Biochemist: The target is an Smr/MutS family protein from Mycoplasmatota: MAKTTKSYRIDTLDIESQGYTVDEAMRELRYFIEEMKKGNKIIAKVIHGYGSTGTGGAIKKSVENYLRTLQRQKQIKAFLPGNVYFVTGYVETREKYAKFLKADGANRHSNEGITYICFREP

The starting design is a 91-residue minibinder: LKEKFKKLAKKLLKAVKKHSKSFTKEQKEIFKKAKKEILSEVKKVNKDERAMEDVLYVAFNMILDLGLNKNKEVKSLYIATIKTYEKIKAQ

Structure prediction before any mutation:
Amino acid sequence: MAKTTKSYRIDTLDIESQGYTVDEAMRELRYFIEEMKKGNKIIAKVIHGYGSTGTGGAIKKSVENYLRTLQRQKQIKAFLPGNVYFVTGYVETREKYAKFLKADGANRHSNEGITYICFREP
Amino acid sequence: LKEKFKKLAKKLLKAVKKHSKSFTKEQKEIFKKAKKEILSEVKKVNKDERAMEDVLYVAFNMILDLGLNKNKEVKSLYIATIKTYEKIKAQ
């Protein structure tokens, strides 16, 4: 019998609201990713923002570039944009992580300020 | 394009309904609730962009919960609905 106490909670890093420079945000992200790997986490969420002024857009770009590199190097399985339900390119990955994504209230509508990091198969 | 979106969402519901005889009681309730919400949001598509996102979110979870995510017709209609949304957003 499956237990209802199983948690689909997604660990979250907020690098949008802290006043970080891009370099500071990326140091926090690298540390976060290593902590998630040590903890054998399945998926995590990064809140990076997407603003048109200041460093907001630059943090998003740097996060995406870094995650793309990590995926290419096979250090993560995938990463998913905050519009994950609303693009065709992610249907199969979305199915794999569906219970985590459904439990996370931040993705019911398109949210360009977040990215999900998929470390391993559920 | 919004009219195409609405038409595809309705076709998706009809395609899912074709499988309703095989639904458990729980699955019938899932379909009933999702259909009601999707049809409600479809009525709002012309005036509320978030309505299309609500349709896609509810549709995906309905399809997965009903075990229809690999059904050829259902998947094709769902993908076509997303593609139509992507075209609307690109405008």

Where do they meet?

Structural biologist: Mainly along binder helices 3 and 4, which cover the target's loop residues Y85 to T88, its helical residues R94, E95 and K102, and a loop carrying R108, H109 and S110. All structures and outcomes here come from computation, not experiment. Each round starts from the parent, the best design so far.

Biochemist: Does N61Q loosen the binder's hold?

Structural biologist: No, the predicted hold is about the same, so the parent stays. The longer glutamine on helix 3 hydrogen-bonds to target Y85 and rests against target K102, but binder D65 loses its salt bridge to that lysine, perhaps cancelling the gain.

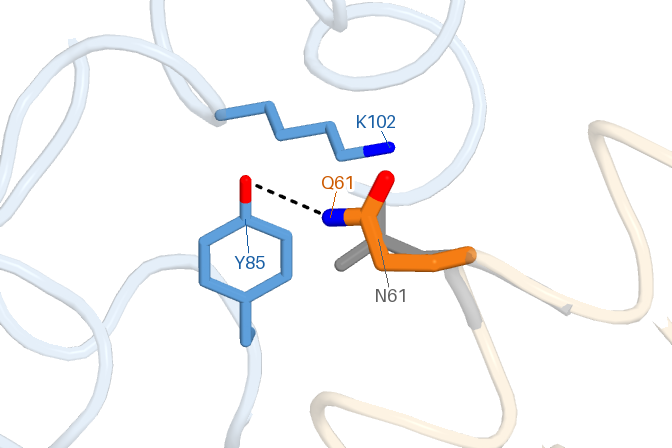
N61Q beside target Y85 and K102, with the old side chain gray, the new one orange and target residues blue. The close-ups each come from a single predicted structure, whose polar contacts are dashed; the discussion ignores those that don't recur across predictions.

Biochemist: Is N61Q+K83E expected to raise or lower affinity?

Structural biologist: It is expected to do neither. The glutamine makes the same trade, while binder position 83, on helix 4, mostly withdraws from target T88 at no apparent cost.

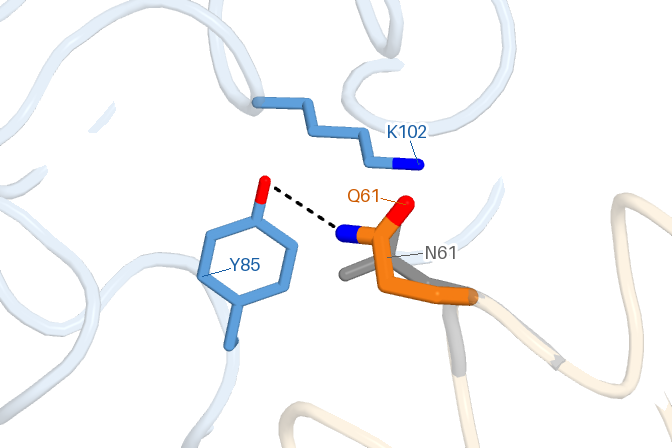
N61Q with target Y85 and K102.

Biochemist: Good or bad for binding: R50S+D54H+K75H?

Structural biologist: Bad, by prediction. On helix 3, binder R50 and D54 give up hydrogen bonds to target H109, and both D54 and binder E37 lose salt bridges to target R108. Binder K75 only grazes the target to begin with, so the losses at the loop probably matter more.

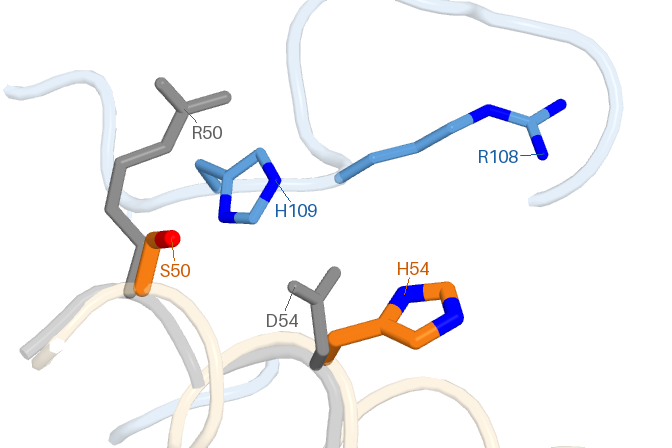
D54H and R50S near target R108 and H109.

Biochemist: Is the target bound less tightly after E53Y?

Structural biologist: No, more tightly in the model, and this becomes the parent. On helix 3, tyrosine trades target F86 for N83 and Y85, and its hydrogen bond moves from the backbone of target S110 to that of N107. The broad ring may compensate for packing lost by binder R50, D54 and L56.

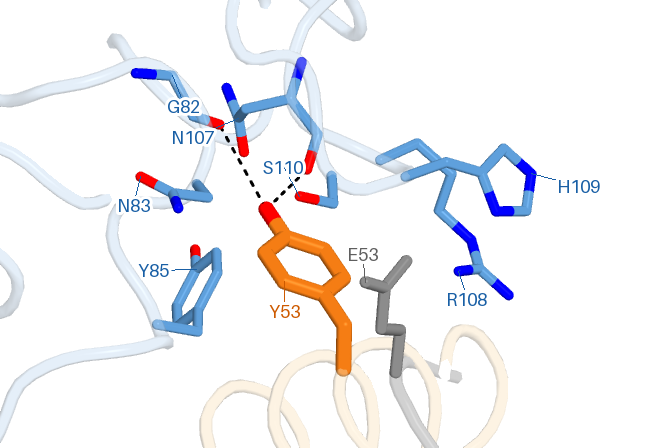
E53Y among target N83, Y85, N107, H109 and S110.

Biochemist: Does E37Q+Y53F+Y85F leave binding unchanged?

Structural biologist: No, predicted binding falls sharply, and the binder cannot be placed reliably. The replacements remove the helix 2 charge that pairs with target R108, plus the hydroxyls of tyrosines facing target N107 and F86. Their effects cannot be separated.

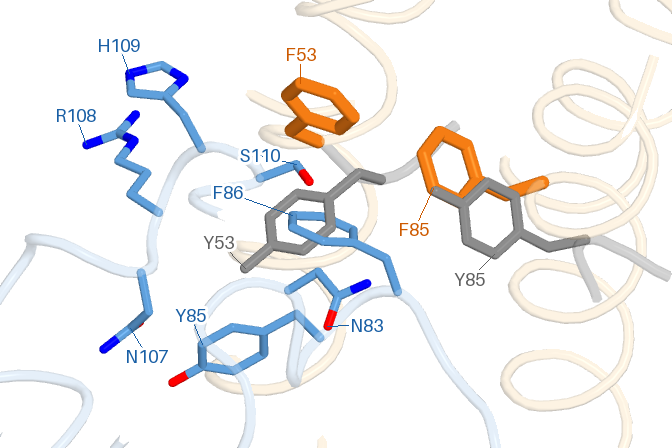
Binder Y53F and Y85F near target Y85, F86, N107 and H109.

Biochemist: Does Y53E+N69S+Y78H weaken the hold?

Structural biologist: Yes, the predicted hold is much weaker. Binder E53 recovers its original contacts, while histidine on helix 4 loses the tyrosine's hydrogen bond to target R94. Binder loop position 69 only brushes target E95, before and after.

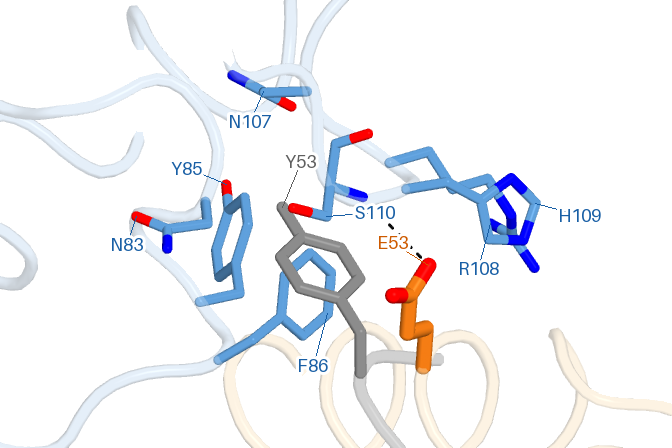
Y53E beside target Y85, F86, N107, H109 and S110.

Biochemist: Should Y53E+Y78H+I79L enhance or reduce affinity?

Structural biologist: It is expected to enhance it, and all three enter the new parent. Binder E53 again meets target F86, H109 and S110, H78 lacks the hydrogen bond to target R94, and L79 skims target T88, V91 and R94. Only keeping N69 and adding I79L distinguish this from the previous round; the contacts do not explain so wide a gap.

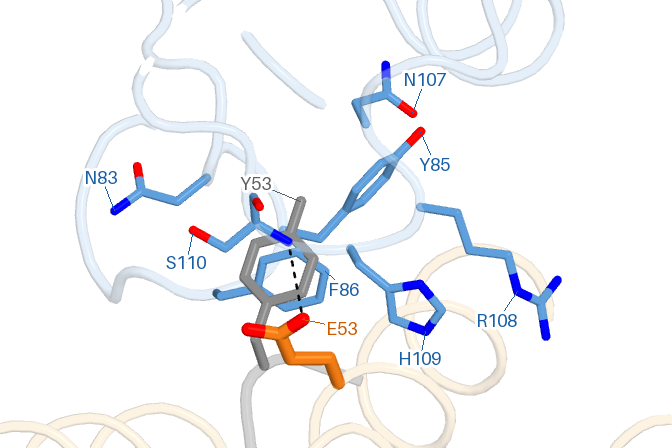
Y53E with target F86, N107, H109 and S110.

Biochemist: Is L56F good or bad for binding?

Structural biologist: Very bad, as modelled. Either side chain on helix 3 lies against target F86, so the contacts offer no explanation. Perhaps the rigid ring fits poorly in a space suited to leucine.

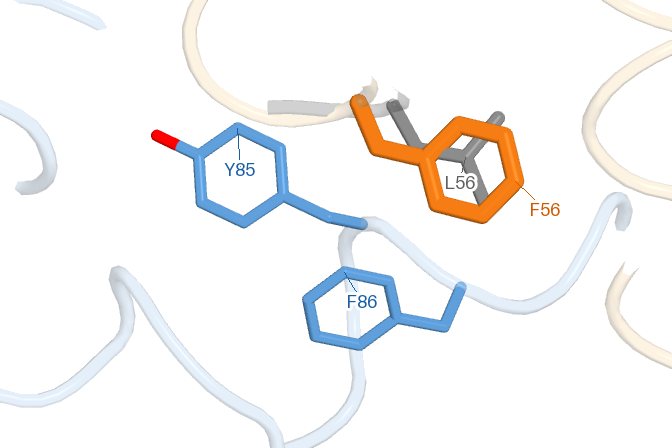
L56F beside target Y85 and F86.

Biochemist: Is the target held less tightly after E37D+D65N+L79M?

Structural biologist: Yes, less tightly by prediction. Aspartate at binder position 37 keeps the charge but loses the salt bridge to target R108, presumably for lack of reach. Methionine settles closer against target T88 and V91, while binder position 65 stays marginal to target K102.

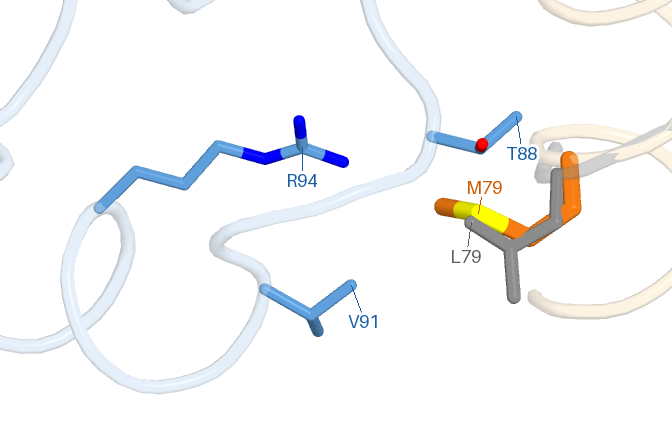
L79M near target T88, V91 and R94.

Biochemist: Does binding stay the same with Y57E+L79E+E86K?

Structural biologist: No, computed binding drops steeply, leaving no trustworthy arrangement. The binder loses the ring lying against target Y85 and R108 and the glutamate that hydrogen-bonds to target T88, and gains a charge near target V91. Any of these could contribute.

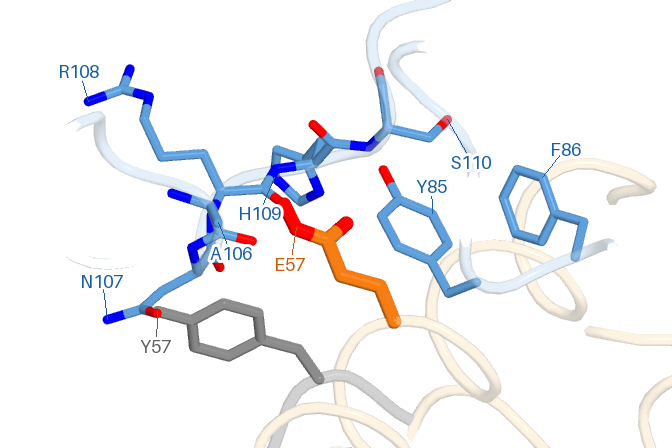
Y57E among target Y85, F86 and R108.

Biochemist: Does R50F+K70H reduce the grip?

Structural biologist: Yes, the predicted grip is greatly reduced. Phenylalanine still leans on target H109, but histidine in the binder's loop loses lysine's salt bridge to target E95. Removing either positive charge might be responsible.

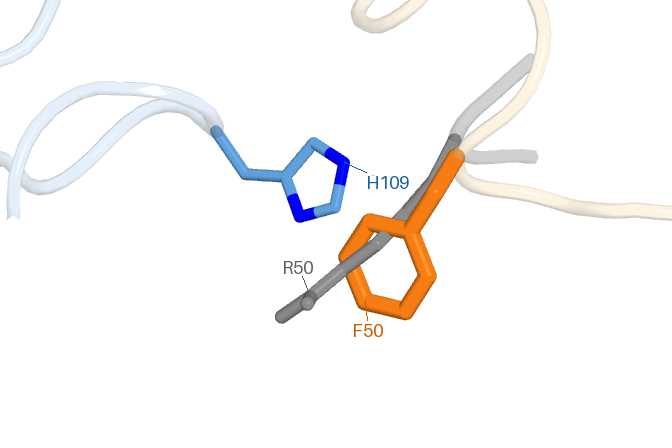
R50F beside target H109.

Biochemist: Is D48N+R50N+D54S expected to improve or diminish affinity?

Structural biologist: It is expected to diminish it greatly. Serine loses aspartate's salt bridge to target R108 and hydrogen bond to target H109, a plausible cause, though not an isolated one. Binder N50 still meets that histidine, and binder loop position 48 has no lasting contact either way.

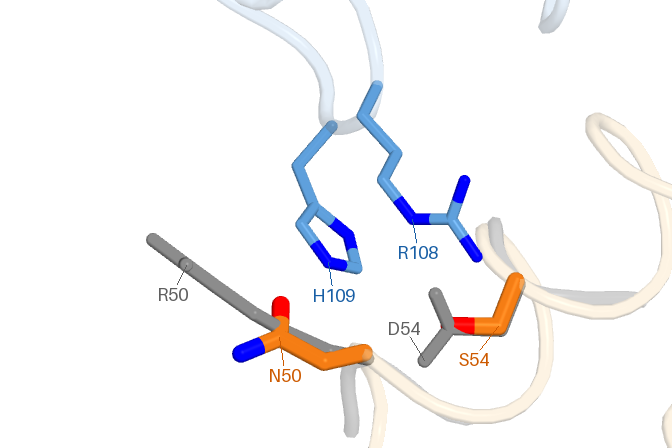
D54S and R50N near target R108 and H109.

Biochemist: Good or bad for binding: E37Y+D54R+E86R?

Structural biologist: Very bad by prediction, with no dependable placement. The acidic partners of target R108 disappear, and an arginine in their place would likely repel it. The carboxylate that accepts hydrogen bonds from target T88 goes too.

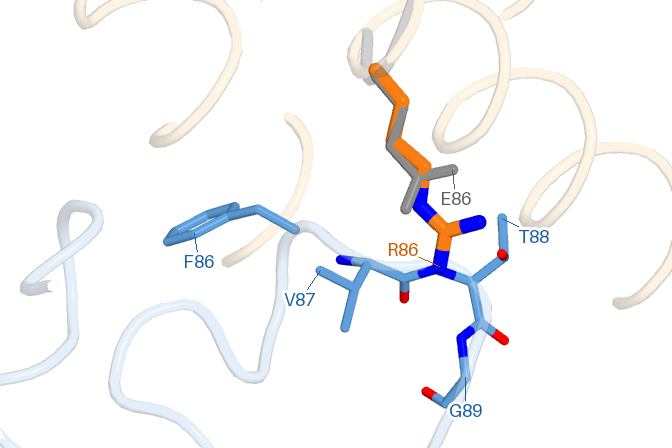
E86R, overlaid on the parent's pose, near target F86, V87 and T88.

Biochemist: Is the target bound less tightly after R50Y+K70V?

Structural biologist: Yes, far less tightly in the model, and the new contacts are too uncertain to describe. The arginine against target H109 is gone, and valine cannot form lysine's salt bridge with target E95. Again these positions change together, so neither takes the blame alone.

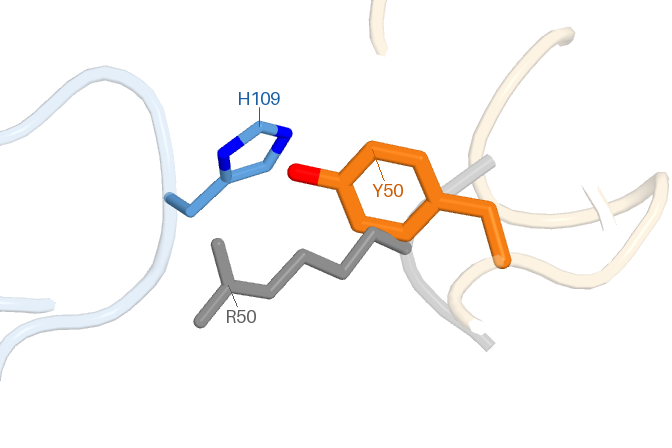
R50Y, overlaid on the parent's pose, beside target H109.

Biochemist: Does L64H leave binding unchanged?

Structural biologist: No, predicted binding goes down. Histidine on helix 3 gains a hydrogen bond to target E95 and contact with target A98, but binder N69 loses its own hydrogen bond to that glutamate. The newcomer may displace a better partner.

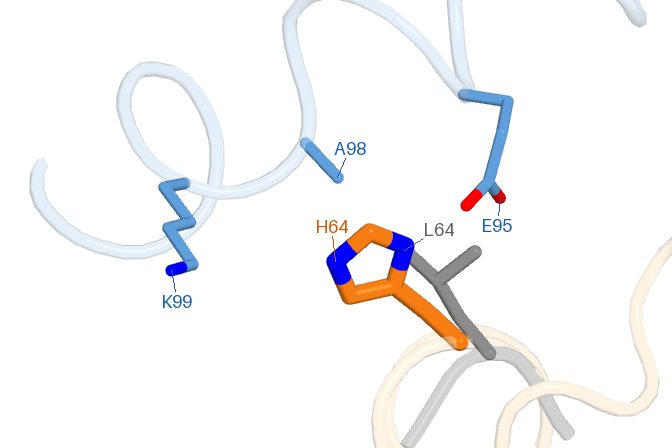
L64H near target E95, A98 and K99.

Biochemist: Does R50N+L64Y loosen the hold?

Structural biologist: Yes, the modelled hold is far looser. Asparagine keeps contact with target H109, while tyrosine sits against target A98 instead of E95. The ring may be too bulky there, though losing arginine could also matter.

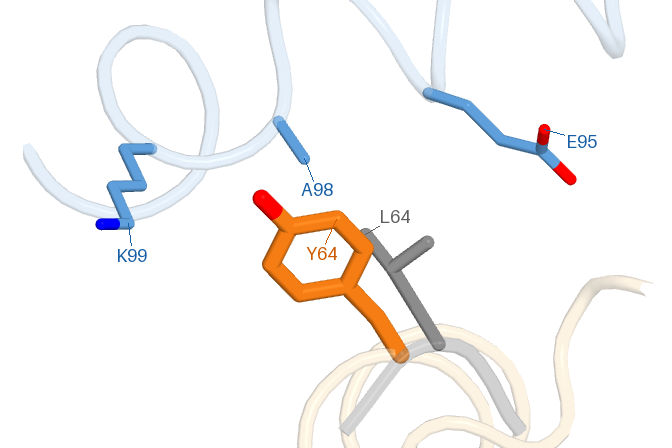
L64Y beside target E95, A98 and K99.

Biochemist: Should V55I raise or lower affinity?

Structural biologist: Neither, by prediction, so it is not kept. This helix 3 position makes no consistent target contact with either side chain, which probably explains the tolerance.

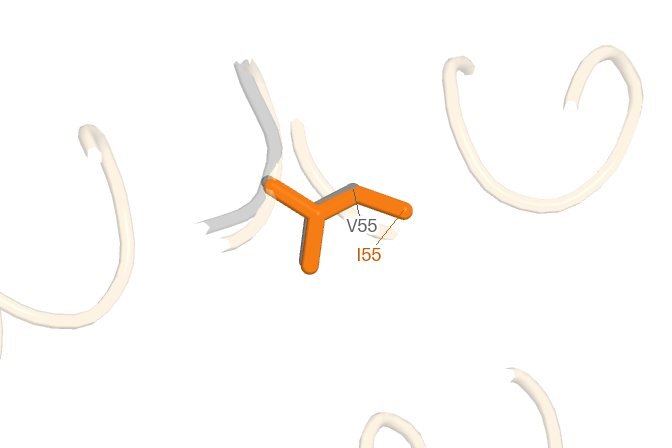
V55I, with no target residue close enough to draw.

Biochemist: Is R50Q+N61V+L64E good or bad for binding?

Structural biologist: Very bad, as computed. Glutamine and valine retain contact with target H109 and K102, respectively. Binder position 64, however, shifts from target E95 to A98, and binder F60 and N69 lose their packing and hydrogen bond with E95. Repulsion between the glutamates is a plausible contributor.

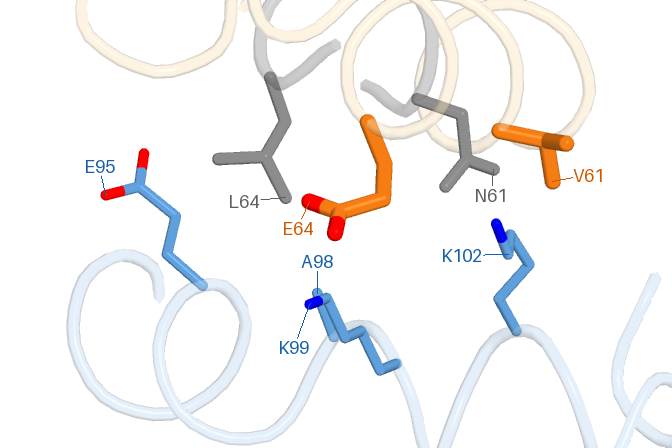
L64E and N61V near target E95, A98 and K102.

Biochemist: Does binding stay the same with E49P+N61Q?

Structural biologist: No, predicted binding goes up, and both are kept. The contacts do not show why: binder position 49 stays off the target, and glutamine meets target K102 as asparagine does. Proline might stiffen the loop before helix 3, but N61Q alone is neutral on a different parent, so the credit remains unassigned.

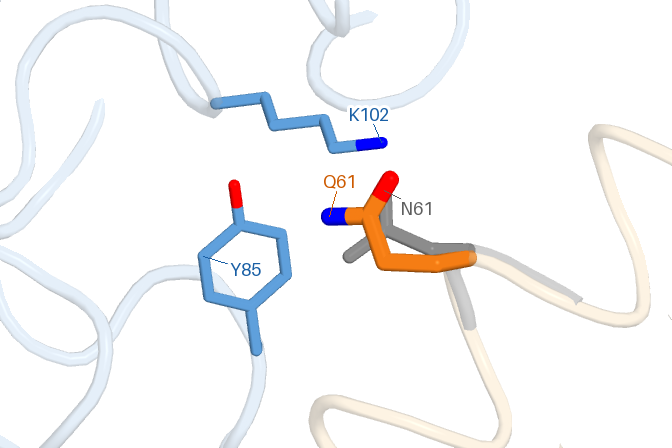
N61Q next to target Y85 and K102.

Biochemist: Which design is best overall?

Structural biologist: The one carrying E49P+N61Q+Y78H+I79L, predicted to bind far better than the start, with a confidently modelled interface: LKEKFKKLAKKLLKAVKKHSKSFTKEQKEIFKKAKKEILSEVKKVNKDPRAMEDVLYVAFQMILDLGLNKNKEVKSLHLATIKTYEKIKAQ

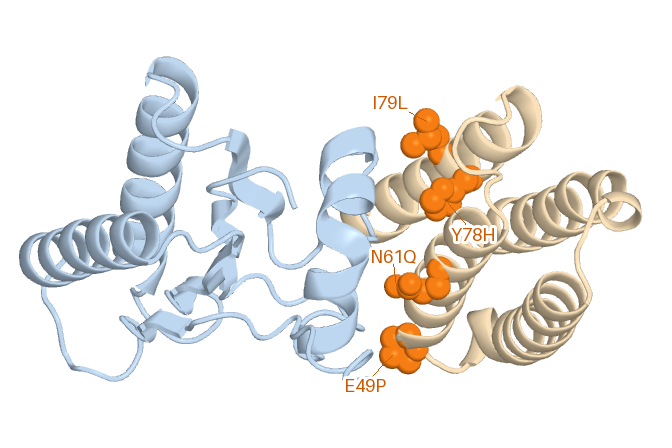
The final complex, with the target pale blue, the binder pale orange and side chains that differ from the start as orange spheres.

Biochemist: What does this target want from a binder?

Structural biologist: The predictions favor acidic side chains facing its loops: binder E37 and D54 for target R108, D54 also for target H109, E53 for the backbone of target S110, and E86 for target T88. Tyrosine can also serve at binder position 53.

They favor nonpolar and aromatic packing between those anchors, with binder L56, I82 and Y85 around target F86, and binder Y57 and F60 against target Y85. The best design also sets binder L64 and N69 against target E95, R50 against target H109, and Q61 against target K102. Its P49, H78 and L79 appear helpful only as parts of combinations, with their individual worth unknown.

The clearest things to avoid, from single replacements, are phenylalanine at binder position 56 and histidine at 64. Combinations that shorten, neutralize or reverse the acids at binder positions 37, 54 and 86, or replace R50, Y57, N69 or K70, also fare poorly. Extra contacts do not reliably improve predicted binding, especially when they displace existing ones.